The target is a fimbrial protein from Escherichia, and the sequence used here may represent a single domain of it.

Target sequence: MLSKKNAIIPTTGISEYAFWCIIELCSVRSDKVIKALYEYMVLKHSRNVSCNNNGVSNGYFGCCLAKVEHVIRIVEELLSHHNGAAKKEDLAVIEK

The site is a helical surface on which aromatic side chains lie among acidic ones. Against it sits a 64-residue minibinder made of two helices and a connecting loop.

Starting binder: MDEKLIKEIEKIYIDAMEETAKRLSEIVRSNDEDGEEEFRELRKTLRTLLKAYLKFLAIVAQQN

Computed backbone of the complex, before any changes:
Amino acid sequence: MLSKKNAIIPTTGISEYAFWCIIELCSVRSDKVIKALYEYMVLKHSRNVSCNNNGVSNGYFGCCLAKVEHVIRIVEELLSHHNGAAKKEDLAVIEK
Amino acid sequence: MDEKLIKEIEKIYIDAMEETAKRLSEIVRSNDEDGEEEFRELRKTLRTLLKAYLKFLAIVAQQN
């Protein structure tokens, strides 16, 4: 009965809740790139559309996306390490 | 601490964080330039809630 806690955090199609929490764990500060990331990762718009809609260069977007993906991978590693994802997020979800 | 009370407090944090995240999404989807100040304030609110929630979980964990 804990199926929604077993979900792997996808790079595209991420939930709005997970997206905003991940962003606050990242050091990405630009409102424009954050909005572009939201369009790409949550709304599943193409990368070109997401960048164009928000006035963000593709190169800068790629750099920021890599930072977000890195944080997502760390969170997934912590969750999978303990099997009971919701319980394990208690202490181990925080990166350095 | 009573496990029932812990779940009630956790629900309060999660509900507040989910509502904050929902509002952030609404601002981005509206694409309203007038929402920039609210967007920044909501991000600060979410960060504060996330920190408090993680601190709460750390306290619960030390209770074996």
């Amino acid at each position: 009965m804990l199926s929604k806690k077993n979900a792997i955090i996808p790079t595209t199609g991420i939930s709005e809740y997970a997206f905003w929490c991940i962003i606050e764990l990242c050091s990405v500060r630009s409102d424009k790139v954050i909005k572009a990331l939201y369009e790409y990762m949550v709304l599943k718009h193409s990368r070109n559309v997401s960048c164009n809609n928000n006035g963000v260069s593709n190169g800068y977007f790629g750099c920021c996306l890599a930072k977000v993906e890195h944080v997502i991978r760390i969170v997934e590693e912590l969750l999978s390490h303990h099997n009971g994802a919701a319980k394990k997020e208690d202490l181990a979800v925080i990166e350095k | 601490m009573d496990e029932k009370l812990i779940k009630e407090i956790e629900k309060i944090y999660i509900d507040a964080m989910e509502e904050t995240a929902k509002r952030l999404s609404e601002i981005v989807r509206s694409n309203d330039e007038d929402g920039e100040e609210e967007f920044r304030e909501l991000r600060k609110t979410l960060r504060t809630l996330l920190k408090a929630y993680l601190k709460f979980l750390a306290i619960v964990a030390q209770q074996n």

The binder's first helix covers target Tyr17 and Trp20, its loop meets target Glu16 and Tyr38, and its second helix offers arginines to target Glu24 and Asp31. All structures and binding outcomes here are computed predictions, and none has been measured. Each design is compared with its parent, the best design so far. Because substitutions come in groups, explanations of their individual effects are inferences.

## Design 1

With F39M, R47M and L57G in the second helix, the binder is predicted to bind far worse. Its Phe39 rests against target Trp20 and Asp31, whereas methionine reaches only Asp31. Met47 still touches target Glu24 but cannot form the arginine's salt bridge, and binder Arg43 loses its bridge to target Asp31. Both aromatic packing and charge pairing appear to suffer.

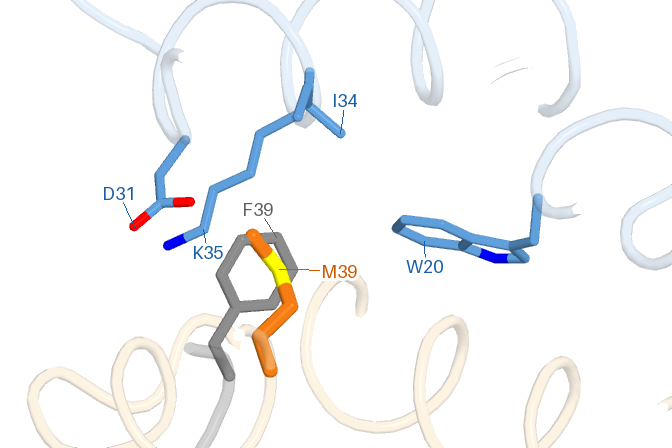
F39M beside target Trp20, Asp31, Ile34 and Lys35, with the old side chain gray, the new one orange and target residues blue. Dashes in these pictures mark polar contacts in a single prediction; only those that persist from model to model count as bonds in the text.

## Design 2

L24I, R43A and A58P give a design predicted to bind far worse, with no reliable placement on the target. Alanine cannot replace the salt bridges from binder Arg43 to target Glu24 and Asp31, and proline may distort the second helix.

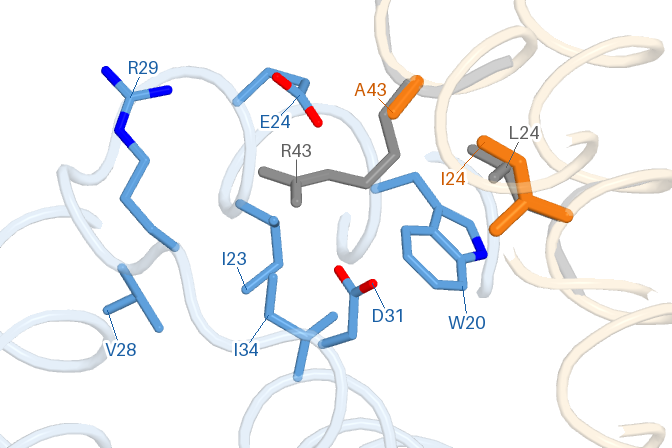
R43A and L24I laid onto the parent's pose, near target Trp20, Glu24 and Asp31.

## Design 3

Predicted binding is far worse after L24A, R40T and L57I. The contacts explain little: Ala24 still meets target Trp20, Thr40 gains a hydrogen bond to target Asp31, and position 57 loses only marginal contact. Alanine may simply bury less of the tryptophan than leucine does.

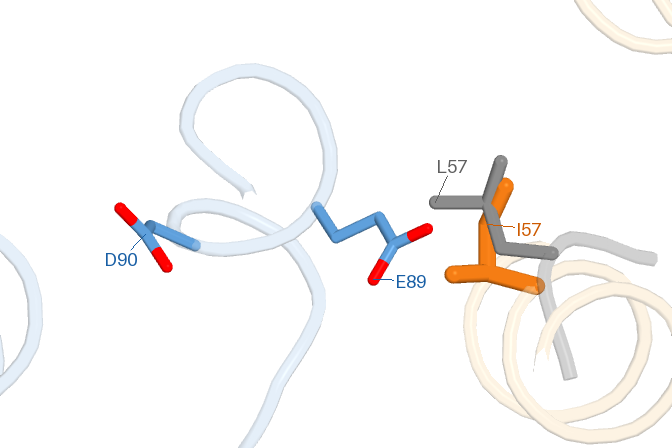
L57I with target Glu89 and Asp90.

## Design 4

This design carries E18S, A21F and V28L and is predicted to bind far worse. No dependable complex emerges. In the parent, Ala21 lies against target Tyr17 and Trp20, and Val28 fits among target Trp20, Lys35 and Tyr38, so larger side chains plausibly crowd these rings.

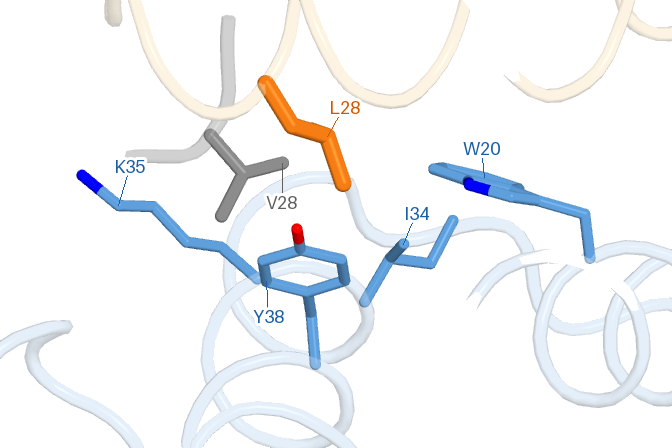
V28L among target Trp20, Ile34, Lys35 and Tyr38.

## Design 5

Combining M17W, L24V and R29V makes predicted binding worse. The binder shifts, and its residue 17 leaves target Tyr17 for Trp20 and Cys21, while Val24 stays on target Trp20. Val29 gives up the arginine's salt bridge to target Glu16 and hydrogen bond to Tyr38, offering only glancing contact in return. Binder Ser25 also loses its hydrogen bond to Glu16.

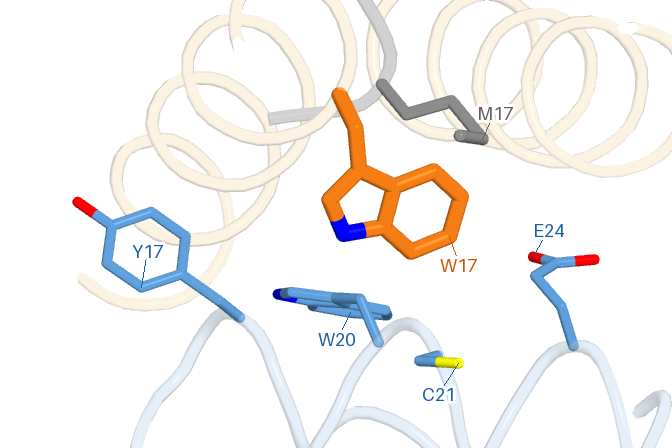
M17W near target Tyr17, Trp20, Cys21 and Glu24.

## Design 6

A binder bearing A21M, F39A and R47K is predicted to bind far worse. Met21 remains against target Tyr17 and Trp20, but the pose moves, perhaps to accommodate its length. Ala39 loses the phenylalanine's contacts, and Lys47, although still positive, only grazes target Glu24.

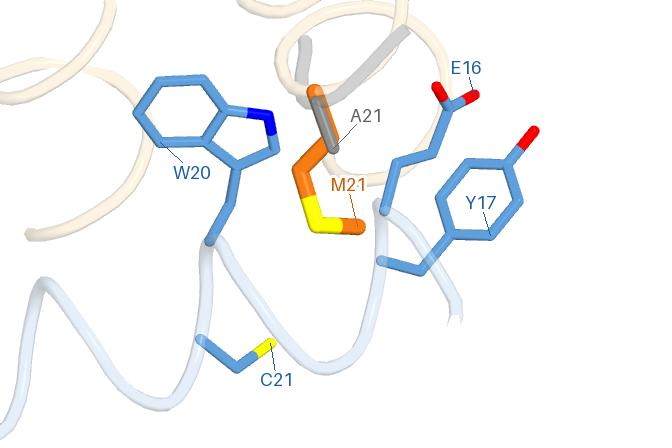
A21M beside target Glu16, Tyr17, Trp20 and Cys21.

## Design 7

E18I, L46I and L50I lead to far worse predicted binding. Ile18 keeps contact with target Tyr17, but Ile46 loses target Trp20, and residue 50 moves from target Leu25 to Cys21 and Glu24. Isoleucine branches closer to the backbone than leucine, which may spoil the fit despite their equal size.

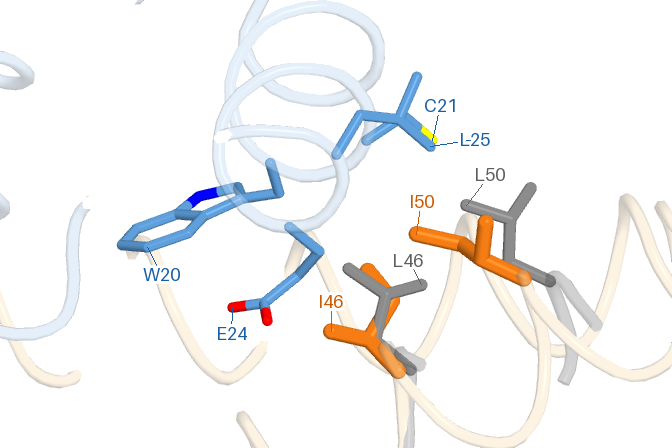
L50I and L46I facing target Trp20, Cys21, Glu24 and Leu25.

## Design 8

With A21R, S25V and R29H, the design is predicted to bind far worse, and its position is uncertain. Arginine adds bulk where the parent closely approaches target Trp20. Valine lacks the hydroxyl of binder Ser25, a hydrogen-bond partner of target Glu16 and Trp20, and histidine is a poor replacement in a salt bridge.

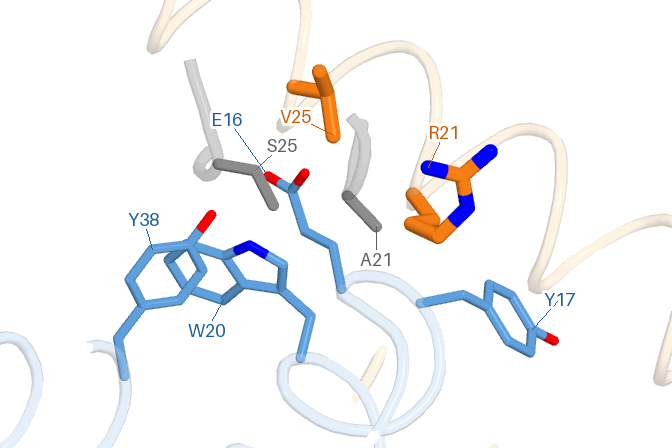
A21R and S25V with target Glu16, Tyr17, Trp20 and Tyr38.

## Design 9

I14T, A21S and L24I, all in the first helix, yield a design predicted to bind better. Thr14 now brushes target Tyr17. Ser21 keeps the alanine's packing against target Tyr17 and Trp20, though not its backbone hydrogen bond, and Ile24 stays on Trp20. Binder Leu46 also reaches target Cys21. These modest changes suggest a closer fit without identifying its cause. All three substitutions are carried forward in the new parent.

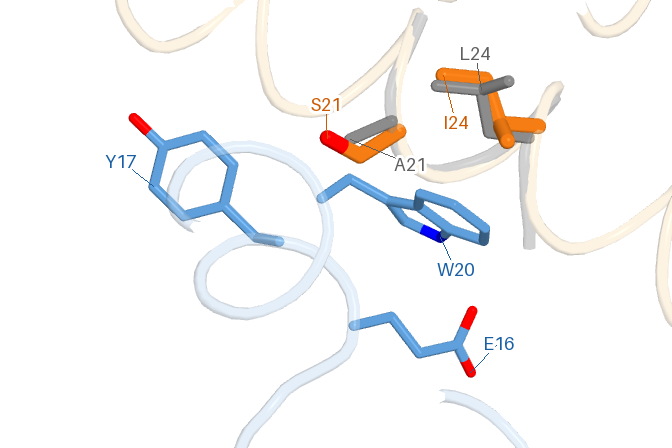
A21S and L24I beside target Glu16, Tyr17 and Trp20.

## Design 10

Adding S25L, R47P and L50Y makes predicted binding far worse. Leu25 trades the serine's hydrogen bonds for contact with target Leu43, and Pro47 removes a salt bridge to target Glu24 and may bend the helix. In the shifted pose, Tyr50 meets target Tyr17 and Cys21, while binder Glu18 and Ser21 lose their aromatic partners.

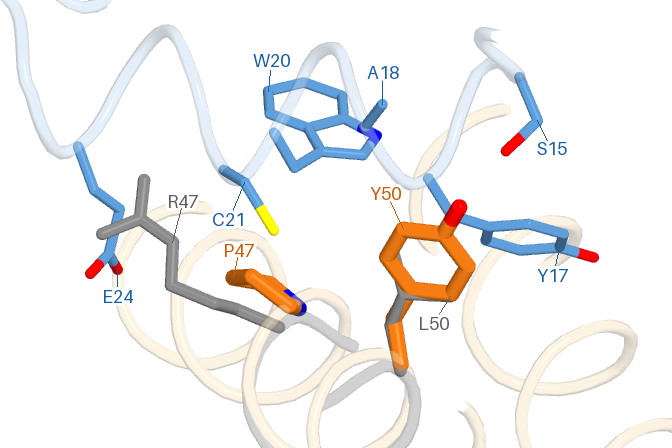
L50Y and R47P near target Tyr17, Trp20, Cys21 and Glu24, with the parent laid onto the new pose.

## Design 11

The design with M17D, E18L and R43Y is predicted to bind far worse and cannot be placed with confidence. Aspartate puts a charge where methionine lay against target Tyr17, and tyrosine removes the positive charge that paired with target Glu24 and Asp31.

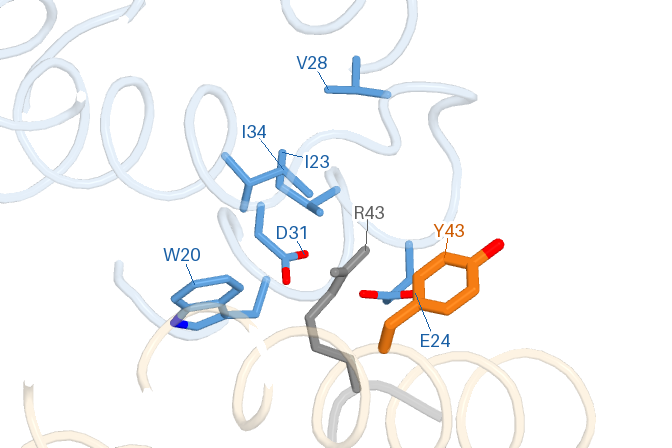
R43Y laid onto the parent's pose, near target Trp20, Glu24 and Asp31.

## Design 12

E18K, I24L and K44R leave predicted binding about the same. Lys18 leans on target Tyr17 as glutamate did, suggesting that this contact depends little on the sign of the charge. Leu24 still meets target Trp20, and Arg44 has no steady partner. Binder Ser21 gains a backbone hydrogen bond to Trp20, while Leu46 loses target Cys21. The parent is retained.

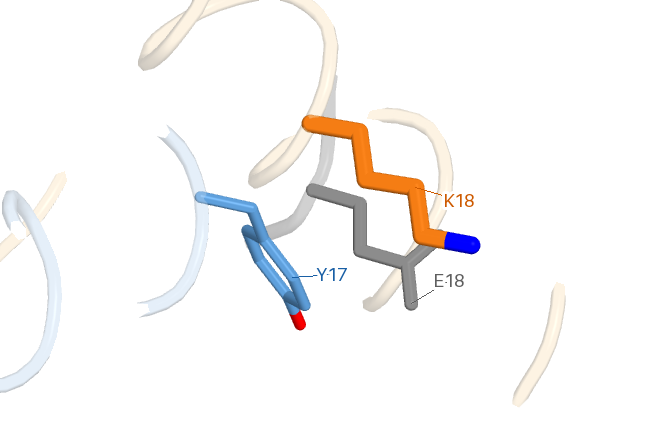
E18K against target Tyr17.

## Design 13

After S25Y, R29I and R43Y, the binder is predicted to bind far worse, with no trustworthy pose. The arginines that paired with target Glu16, Glu24 and Asp31 are gone, and a tyrosine probably overfills the space of binder Ser25.

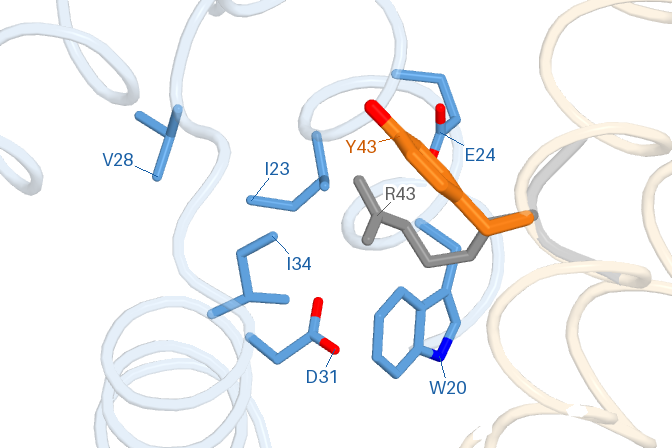
R43Y superposed on the parent's pose, with target Glu24, Asp31 and Ile34.

## Design 14

L50F, A61K and N64I produce worse predicted binding. Phe50 keeps target Leu25 and adds Cys21, while binder positions 61 and 64 make no lasting contact before or after. The contacts do not account for the decline.

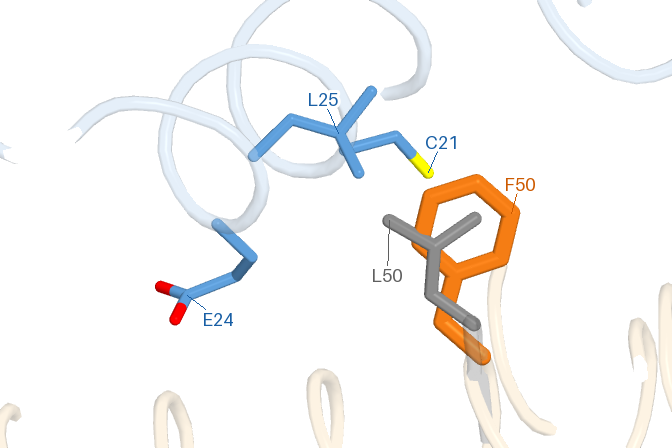
L50F beside target Cys21, Glu24 and Leu25.

## Design 15

With I12A, E18K and S25G, the design is predicted to bind about as well as the parent, which is kept. Ala12 is off the interface, and Lys18 again meets target Tyr17. Gly25 loses the hydrogen bonds to target Glu16 and Trp20, while binder Arg29 gains contact with target Leu43. Given the earlier valine, leucine and tyrosine variants, small size may matter more at position 25 than hydrogen bonding.

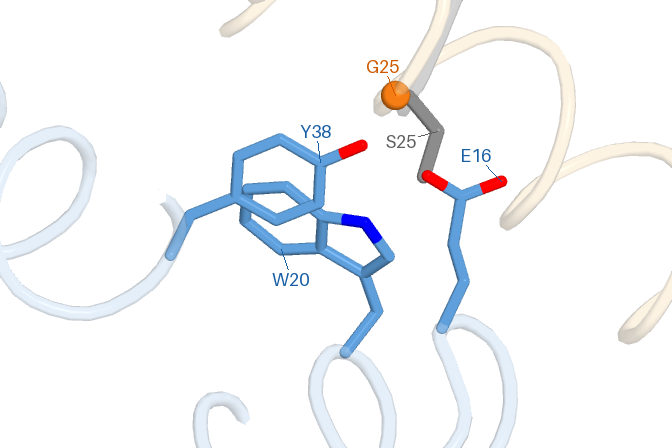
S25G with target Glu16, Trp20 and Tyr38.

## Design 16

The combination of E10D, K22R and R29F is predicted to bind better. Phe29 gives up the salt bridge to target Glu16 and the hydrogen bond to Tyr38, and lays its ring against target Tyr38, Glu39 and Leu43. Arg22 lightly touches target Glu16, and Asp10 makes no steady contact.

The pose shifts, allowing hydrogen bonds from binder Ser25 to target Tyr38 and from binder Asn31 to target Lys35, with a backbone hydrogen bond between binder Val28 and that lysine. This closer engagement around the loop may outweigh the lost salt bridge between binder Arg47 and target Glu24. The design becomes the parent.

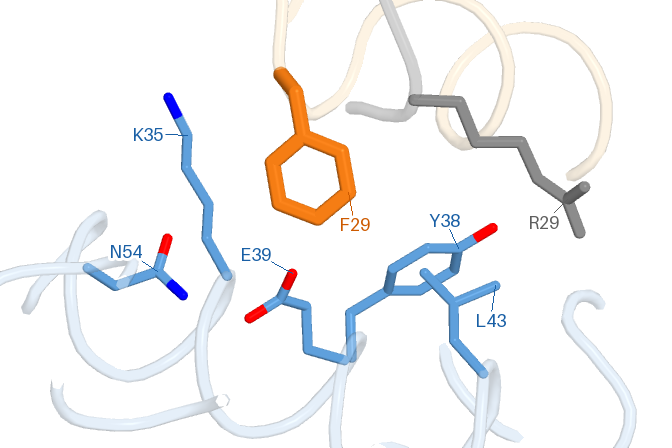
R29F near target Lys35, Tyr38, Glu39 and Leu43, with the previous binder laid onto the new pose.

## Design 17

Predicted binding is worse with E8A, I24L and F29R. Ala8 is off the interface, and Leu24 stays on target Trp20. Binder Arg29 and Arg47 recover their salt bridges, but the recently gained hydrogen bonds to target Tyr38 and Lys35 disappear along with the phenylalanine's packing.

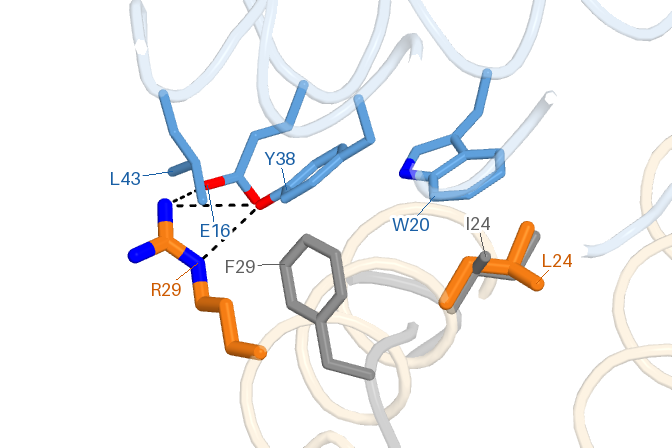
F29R and I24L near target Glu16, Trp20, Tyr38 and Leu43, with the parent laid onto the new pose.

## Design 18

F29R, G35K and E41A leave predicted binding essentially unchanged. The pose shifts, Arg29 again pairs with target Glu16, and the same hydrogen bonds vanish, while binder Lys35 and Ala41 find no steady partner. Arginine at 29 is therefore not always costly, and phenylalanine cannot take sole credit for Design 16. The parent stays.

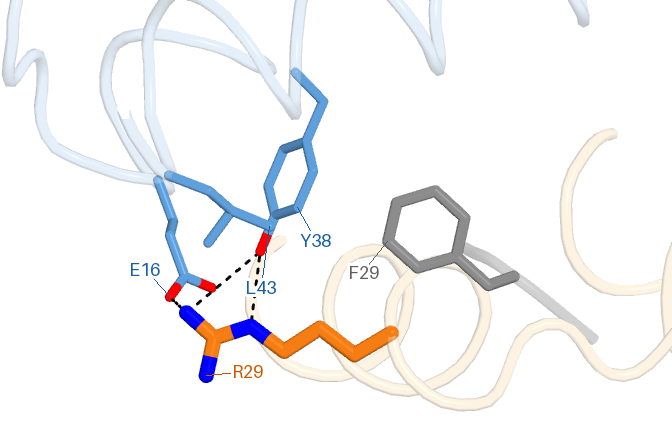
F29R beside target Glu16, Tyr38 and Leu43, with the parent laid onto the new pose.

## Design 19

A design with I24Y, V28F and R43F is predicted to bind far worse and has no reliable bound arrangement. The rings at binder positions 24 and 28 probably crowd target Trp20, and Phe43 cannot form salt bridges with target Glu24 and Asp31.

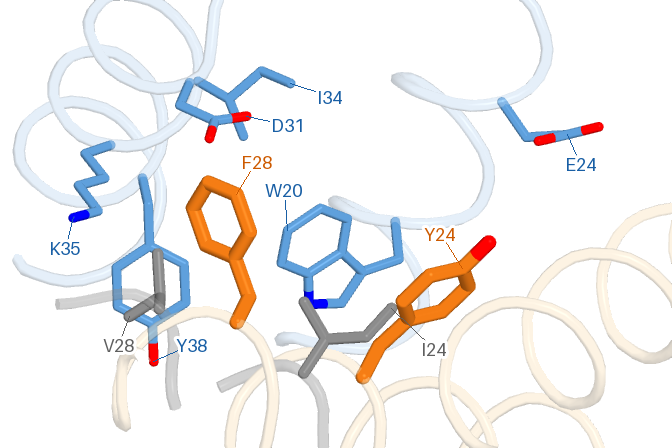
V28F and I24Y among target Trp20, Ile34, Lys35 and Tyr38.

## The resulting binder

Design 16 is the best overall. It carries E10D, I14T, A21S, K22R, L24I and R29F, has a confidently modelled interface, and is predicted to bind better than the starting binder.

Final sequence: MDEKLIKEIDKIYTDAMEETSRRISEIVFSNDEDGEEEFRELRKTLRTLLKAYLKFLAIVAQQN

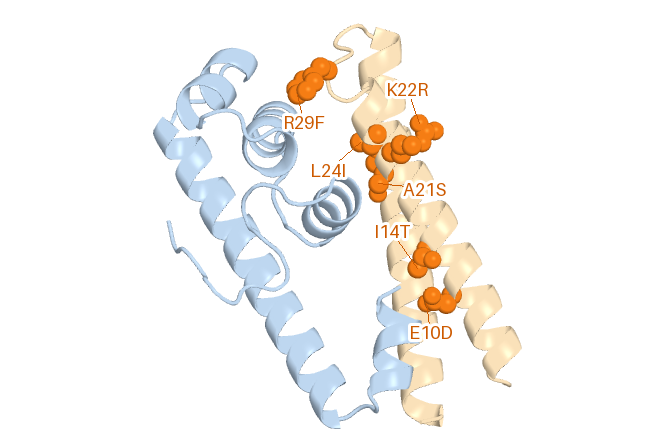
The final complex, with the target pale blue, the binder pale orange and side chains that differ from the start as orange spheres.

The predictions favor a binder that surrounds target Trp20 with fitted hydrophobic side chains: isoleucine or leucine at 24, valine at 28, phenylalanine at 39 and leucine at 46. Binder Leu50 extends this surface to target Cys21 and Leu25, while Met17 and either glutamate or lysine at 18 cover target Tyr17. Small residues are favored where the first helix approaches closely, namely serine or alanine at 21 and serine or glycine at 25. At binder position 29, phenylalanine suits target Tyr38 and Leu43, although arginine can do comparably.

For the acidic patch at target Glu24 and Asp31, the predictions favor keeping binder Arg43 and Arg47. Every design that replaces either fares far worse, though always with other substitutions present. They likewise argue against proline in the second helix, trimming Phe39, and added bulk at binder positions 21, 24, 25 and 28.